# Mutating a minibinder against a bacterial DUF7695 domain-containing protein

Target, a bacterial DUF7695 domain-containing protein or one domain of it: MEPIKTRTTRKGTYYKCIHCGDEIFWNTHKRYTSCSCGKIAIDGCEDYVRIIGNERDYEEVVQQD

Starting binder: GNLSEPEMLMELYRKSENEYQANVLIIDEGKEYPLTVPIKIIDGKAYIGTIITGKGKSIPVKRIVKNANDFRPILDAVTRIALMVLKILKAQ

Every structure and binding outcome here is a prediction from a modelled interface, not a measurement.

## G1A+L9M+E11A+L75V

What happens when the starting binder, our first incumbent, takes these mutations?

Result: Predicted affinity falls sharply. Binder L9 lay against target R7, E11 formed a salt bridge with target K5, and L75 touched target I4, T6 and Y48; G1 had no steady partner. The mutant cannot be placed reliably, so blaming the lost charge or the shorter valine is only an inference. The incumbent stays.

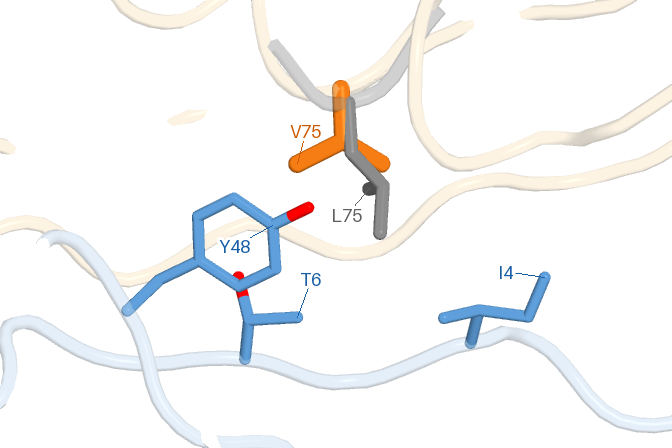
L75V overlaid on the incumbent's pose near target I4, T6 and Y48, with the old side chain gray, the new one orange and target residues blue. Dashes in these pictures mark polar contacts in a single prediction; the text follows the consensus of the predictions, so the two can differ.

## L3F+S4P+E7D+Y13W

How do larger rings, a proline and a shorter acid fare in the binder's opening loop and first strand?

Result: The mutant is predicted to improve binding and becomes the incumbent. L3 and S4 had no lasting contacts, whereas F3 rests on target R10 and P4 on target T8. E7 only grazed target T8, but D7 forms a salt bridge with target R10. W13 keeps the tyrosine's contact with target P3, which binder E11 now also reaches.

Arginine offers both a flat surface for a ring and a charge for an acid, which may explain the gain, though no mutation is tested alone.

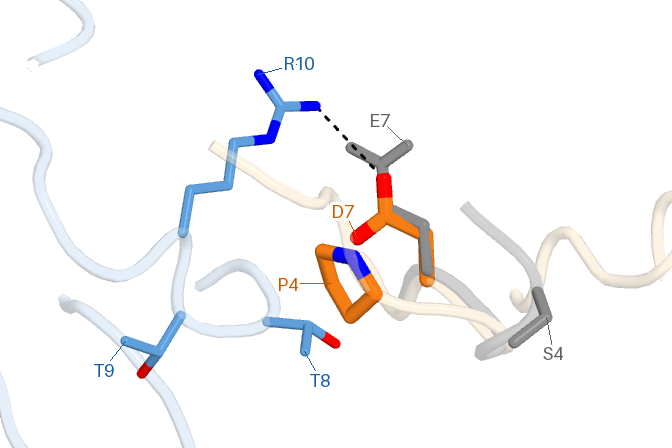
E7D and S4P beside target T8, T9 and R10.

## F3L+M10A+F71L+L75E

What follows from shrinking three nonpolar side chains and putting an acid in the helix?

Result: This is expected to be a far weaker binder, with no dependable pose. Binder F3 met target R10, M10 paired its backbone with target T6, F71 covered target I4 and R50, and L75 touched target I4, T6 and Y48. Burying a charge at 75 is plausibly costly, as is losing packing surface.

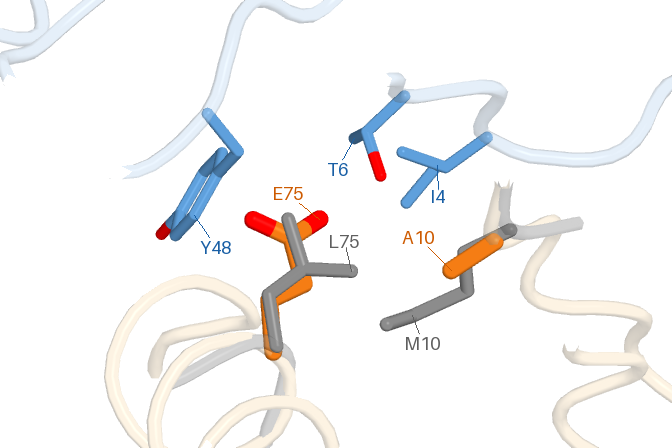
L75E and M10A overlaid on the incumbent's pose, with target I4, T6 and Y48.

## L9E+W13L+F71Y+L75F

Suppose the helix gains bulk while the strand gains an acid and loses a ring?

Result: The mutations are predicted to impair binding severely. Binder L9 and W13 rested on target R7 and P3, respectively, while F71 and L75 both met target I4. Phenylalanine might crowd the space beside target Y48, but the model settles on no arrangement that could confirm this.

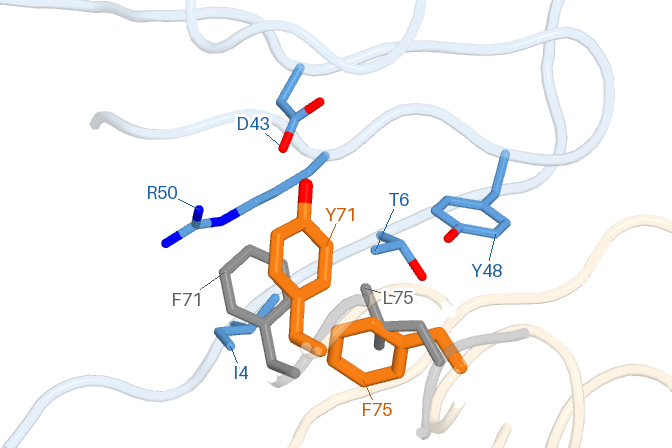
L75F and F71Y on the incumbent's pose, near target I4, T6, D43, Y48 and R50.

## F3L+D7N+L9S+E11D

What if three side chains get smaller and D7 loses its charge?

Result: Predicted affinity drops steeply, and the mutant's position is uncertain. Binder F3 and D7 both engaged target R10; leucine lacks the ring, and asparagine cannot form the salt bridge. Serine and aspartate may also fall short of target R7, P3 and K5, which binder L9 and E11 reached between them.

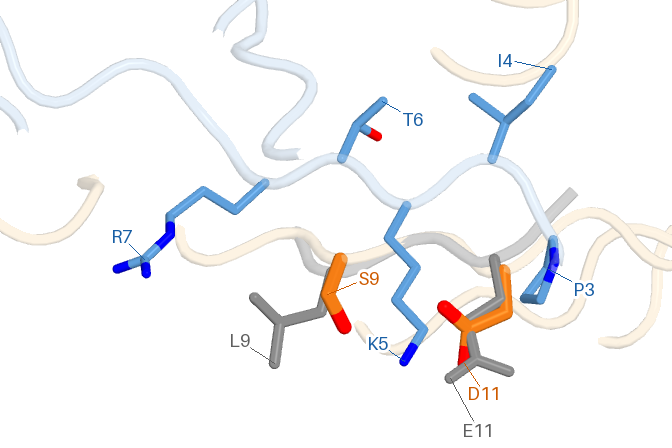
E11D and L9S on the incumbent's pose, along target P3, I4, K5, T6 and R7.

## P6I+R72H+I81L

How does histidine compare with arginine in the helix, alongside two nonpolar swaps?

Result: Predicted affinity rises greatly, making this the incumbent. Binder R72 leaned on target K30 and formed a salt bridge with target D43. H72 nestles among target K30, D43 and Y48, with a hydrogen bond to D43 and a backbone hydrogen bond to Y48. Binder M10 gains target Y48, although binder R14 loses target M1 and binder L75 loses target I4 and T6.

Binder position 6 still just brushes target T8, and 81 still has no steady contact. A better fit of the compact histidine ring is thus a reasonable explanation, but the three mutations are not separated.

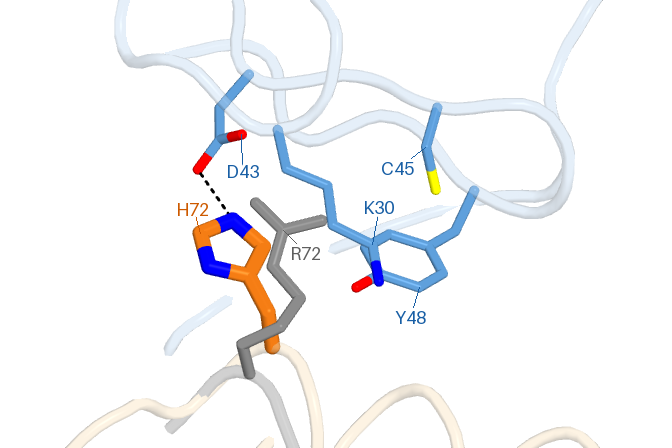
R72H among target K30, D43, C45 and Y48.

## N2S+M8D+D76Y

What comes of adding an acid to the strand, removing one from the helix and shortening N2?

Result: A much weaker binder is expected, and no trustworthy complex emerges. Binder D76 formed a salt bridge with target K30 and a hydrogen bond with target Y48; tyrosine cannot supply that charge. Binder N2 touched target V62, and M8 paired with target T8. Aspartate, a poor strand former, might loosen that backbone pairing.

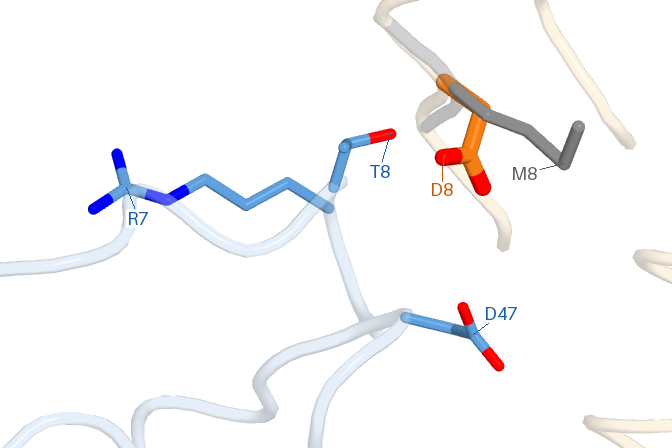
M8D on the incumbent's pose, with target R7, T8 and D47.

## N2P+M10L+E11W+W13T

What does moving tryptophan from 13 to 11 do, together with mutations at 2 and 10?

Result: It is predicted to impair binding heavily. Binder N2, M10, E11 and W13 lay against target V62, Y48, K5 and P3, respectively. Threonine probably covers that proline less well than a broad aromatic ring, though the new contacts cannot be established.

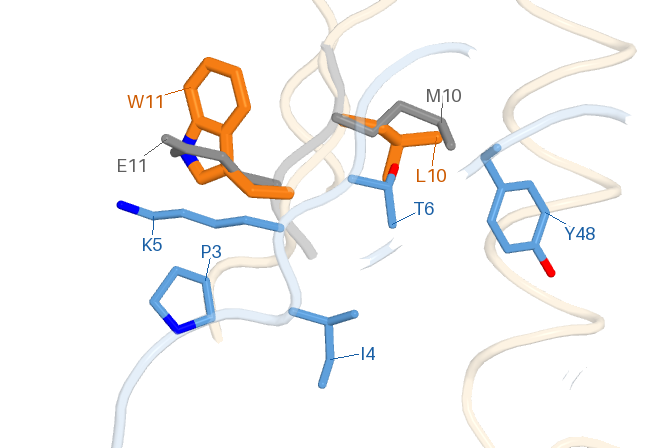
M10L and E11W on the incumbent's pose, beside target P3, I4, K5, T6 and Y48.

## P4S+D7E+L9E+E11W

What if positions 4 and 7 revert while 9 and 11 take new side chains?

Result: Predicted affinity falls a long way, leaving no clear pose. Binder P4 met target T8, L9 met target R7, and E11 met target K5; D7 by now only skimmed the target. An acid near target R7 looks attractive, but any charge pairing fails to compensate in this combination.

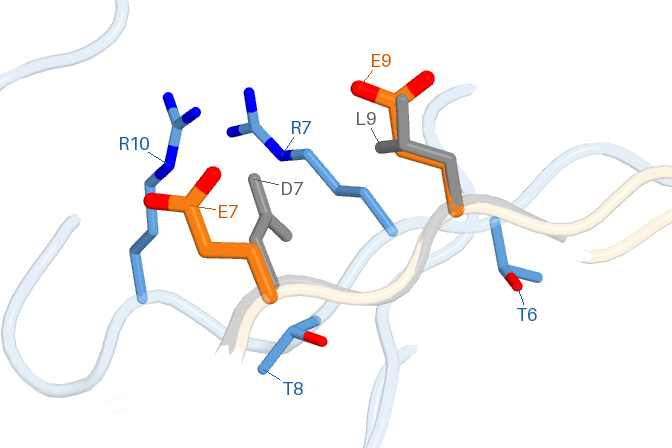
L9E and D7E on the incumbent's pose, near target T6, R7, T8 and R10.

## F3D+L9I+E11K+W13Q

How does the binder respond to trading two rings for polar groups, with isoleucine at 9 and lysine at 11?

Result: The model expects far weaker binding and cannot orient the mutant reliably. The binder rings that covered target R10 and P3 are gone, and the side chain facing target R7 changes shape. Binder K11 may also repel target K5, the glutamate's former partner.

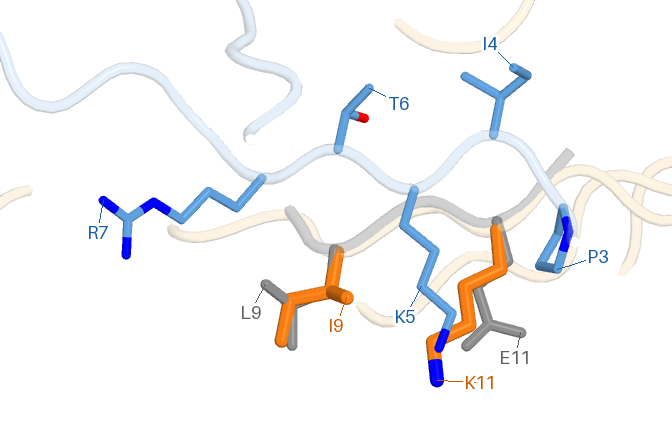
E11K and L9I on the incumbent's pose, along target P3, I4, K5, T6 and R7.

## P4A+M10L+E11D+F71Y

What do four fairly conservative mutations add up to?

Result: Together they are predicted to impair binding greatly. Binder P4, M10, E11 and F71 touched target T8, Y48, K5 and I4, respectively. Small changes in reach and shape may accumulate, but without a credible pose no culprit can be named.

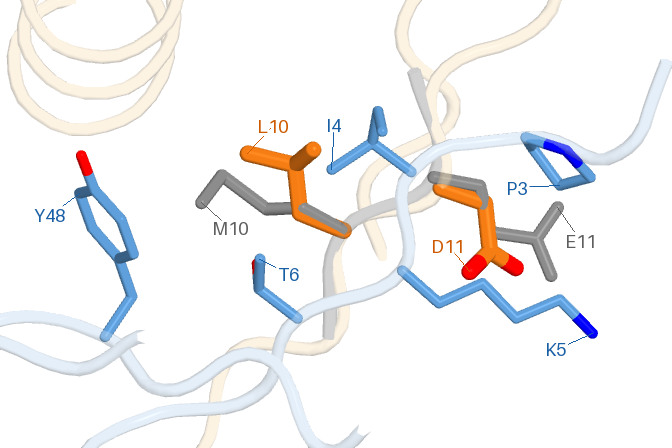
M10L and E11D on the incumbent's pose, with target P3, I4, K5, T6 and Y48.

## K15I+Q21E+F71Y

How does F71Y fare with two strand mutations outside the interface?

Result: Predicted affinity falls sharply, and the binder shifts. F71 touched target I4, but Y71 finds no steady partner, and positions 15 and 21 still have none. Binder F3, P4 and M10 lose their packing against target R10, T8 and Y48.

New salt bridges link binder D7 to target R7 and binder K87 to target D47, and binder M84 meets target Y48, apparently without making up the loss. The contacts do not reveal why the pose moves.

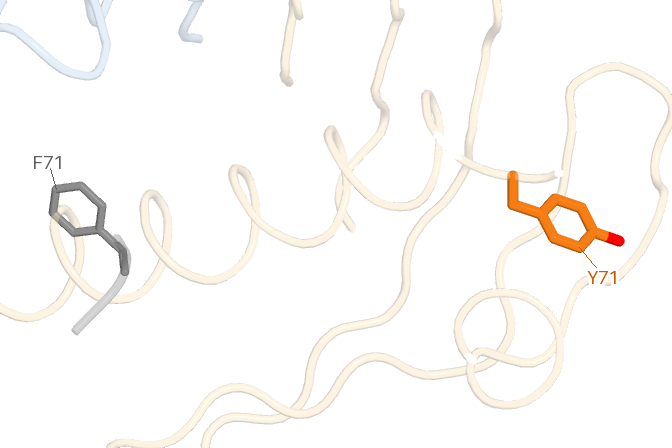
F71Y with the old binder laid onto the new pose, and no target residue near enough to draw.

## D7R+M10A+L12P+F71L

What happens with a reversed charge, two smaller side chains and a proline in the strand?

Result: This mutant is expected to bind far more weakly, and its placement is unresolved. Binder L12 packed against target I4 and shared backbone hydrogen bonding with it. Proline lacks an amide hydrogen and could disrupt that pairing. Binder R7 might also repel target R7 and R10, while binder A10 and L71 offer less surface to target Y48 and I4.

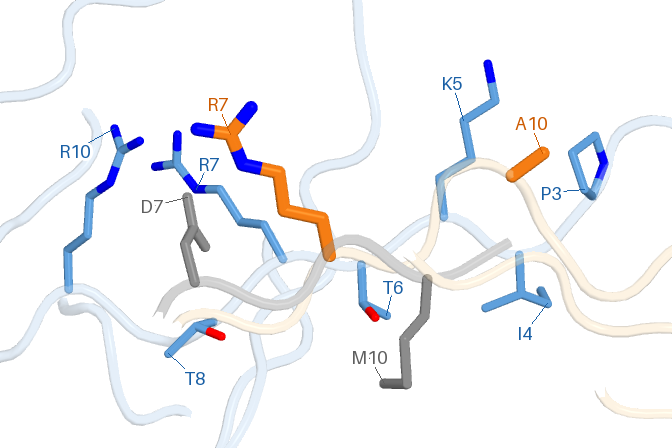
M10A and D7R on the incumbent's pose, along target P3 through T8 and R10.

## D7A+M8Q+E11V+H72D

What if the strand gives up two acids and takes a glutamine, while position 72 becomes acidic?

Result: A large fall in affinity is predicted, with no reliable geometry. Binder H72 hydrogen-bonded to target D43, so aspartate there could set like charges together. The strand mutations may contribute too, since binder M8 paired with target T8 and E11 rested on target K5; D7 made only glancing contact.

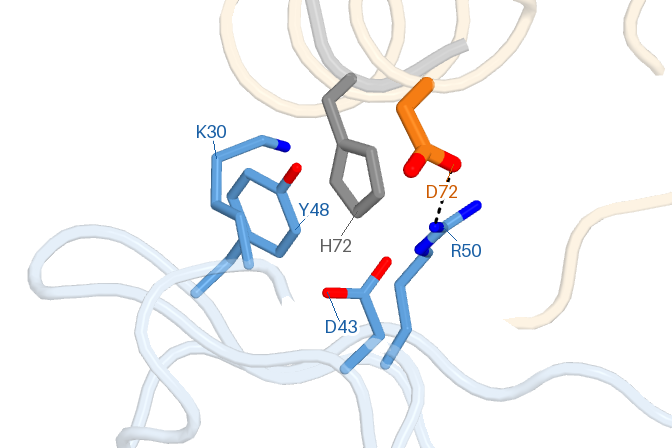
H72D with target K30, D43, Y48 and R50.

## K15I+Q21E+I64E+F71Y

What does the earlier K15I+Q21E+F71Y combination do when I64E joins it?

Result: It is expected to be a stronger binder than the incumbent and replaces it. Binder Y71 keeps the phenylalanine's contact with target I4 and adds hydrogen bonds to target D43 and R50. A hydroxyl can both donate and accept, which plausibly suits that charged pair.

Binder positions 15, 21 and 64 have no steady target contact before or after. Yet I64E alone separates this mutant from the one that shifted, so it is decisive in this background. The contacts do not explain how.

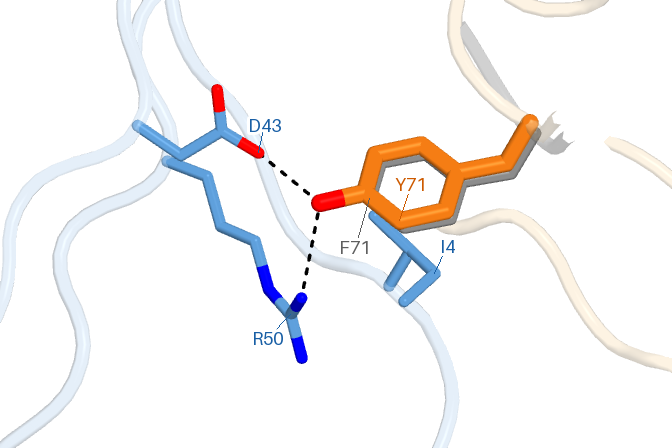
F71Y beside target I4, D43 and R50.

## F3L+E11H+L12I+L75F

How do three nonpolar swaps and a histidine at 11 affect the new incumbent?

Result: They are predicted to impair binding severely, and no firm pose is found. Binder F3 spanned target R10 and V62, E11 touched target K5, L12 paired with the backbone of target I4, and L75 met target Y48. Shape may matter as much as nonpolar character, though the lost acid is another candidate.

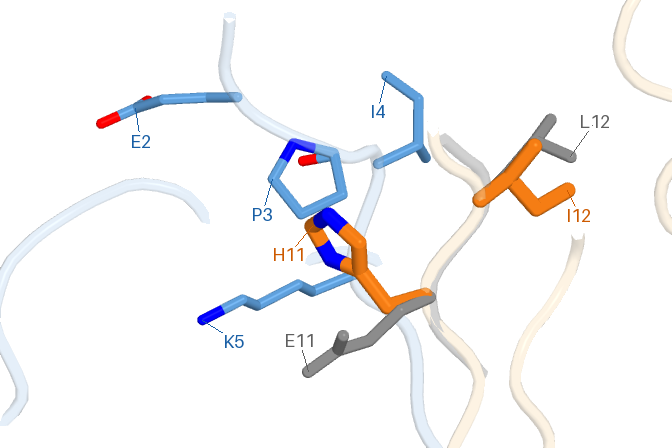
E11H and L12I on the incumbent's pose, near target E2, P3, I4 and K5.

## F3Y+M10K+L12I+Y71F

What if position 3 gains a hydroxyl and 71 loses one, with lysine and isoleucine entering the strand?

Result: Predicted affinity plunges. Binder F71 cannot make the tyrosine's hydrogen bonds to target D43 and R50, and K10 puts a charge where methionine met target Y48. Either could hurt, as could the mutations facing target R10 and I4, but the modelled complex is too uncertain to tell.

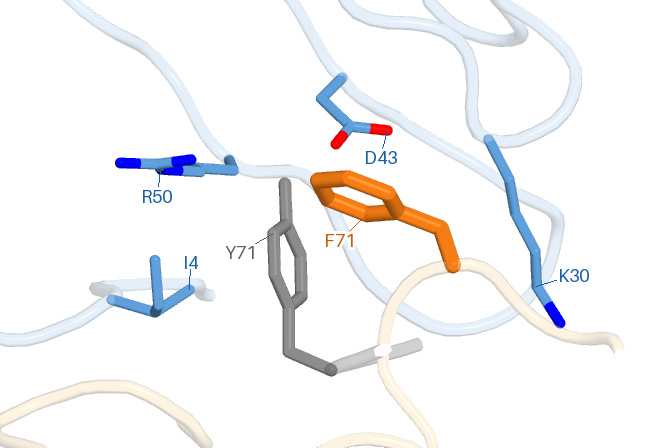
Y71F on the incumbent's pose, among target I4, K30, D43 and R50.

## W13Y+R14E+Y71M

Where do a smaller ring at 13, a reversed charge at 14 and methionine at 71 lead?

Result: A weaker binder is expected, so the incumbent stays. Binder M71 still touches target I4 but lacks the hydrogen bonds to target D43 and R50. Binder Y13 keeps target P3 and loses target M1, which binder E14 touches as R14 did. Binder M10 also leaves target Y48. These losses probably share responsibility.

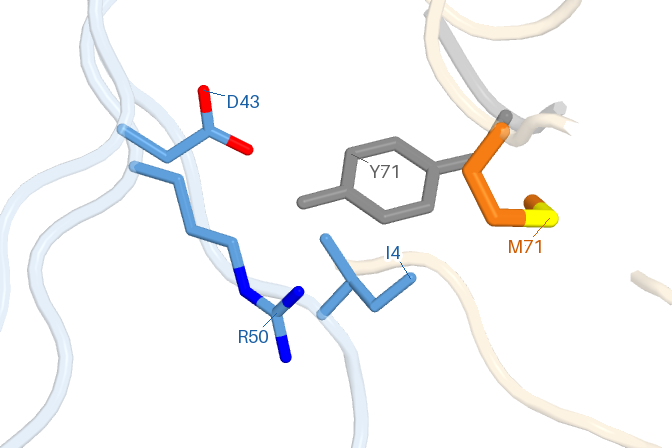
Y71M beside target I4, D43 and R50.

## What the predictions favor

The best design carries L3F+S4P+E7D+Y13W, P6I+R72H+I81L and K15I+Q21E+I64E+F71Y. Its interface is confidently modelled, and its predicted affinity is far above the starting binder's.

Final binder: GNFPEIDMLMELWRISENEYEANVLIIDEGKEYPLTVPIKIIDGKAYIGTIITGKGKSIPVKREVKNANDYHPILDAVTRLALMVLKILKAQ

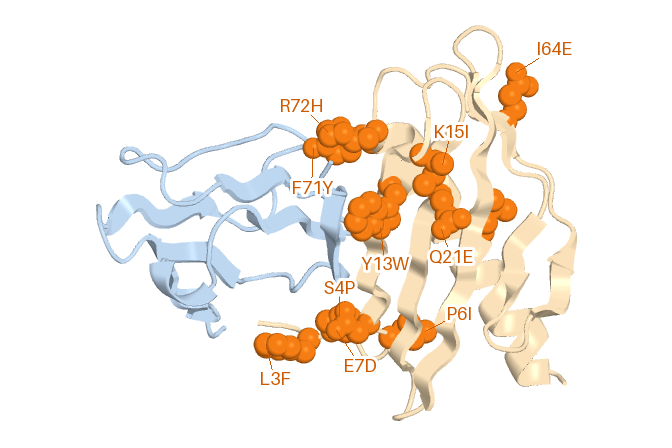
The whole final complex, with the target pale blue, the binder pale orange and side chains that differ from the start as orange spheres.

The predictions favor a binder strand paired with the target's, joining the backbones of binder M8, M10 and L12 to target T8, T6 and I4. Along it, they favor leucine at 9 against target R7, methionine at 10 against target Y48, glutamate at 11 beside target K5, and a broad ring at 13 over target M1 and P3. Nearer the binder's N terminus, an aromatic at 3, proline at 4 and a short acid at 7 suit the region around target T8 and R10.

On the binder helix, the preference is for rings that both pack and hydrogen-bond: Y71 at target I4, D43 and R50, and H72 at target K30, D43 and Y48. Y71 is favored only in the company of binder E64. A leucine at 75 against target Y48 and an acid at 76 paired with target K30 complete the patch.

The predictions argue against proline in the pairing strand, positive charges facing target K5, R7 or R10, acids at binder 72 or 75, resizing L75, and removing the rings at 3, 13 or 71. Each of these comes bundled with other mutations, so treat them as likely liabilities whose separate costs remain unknown.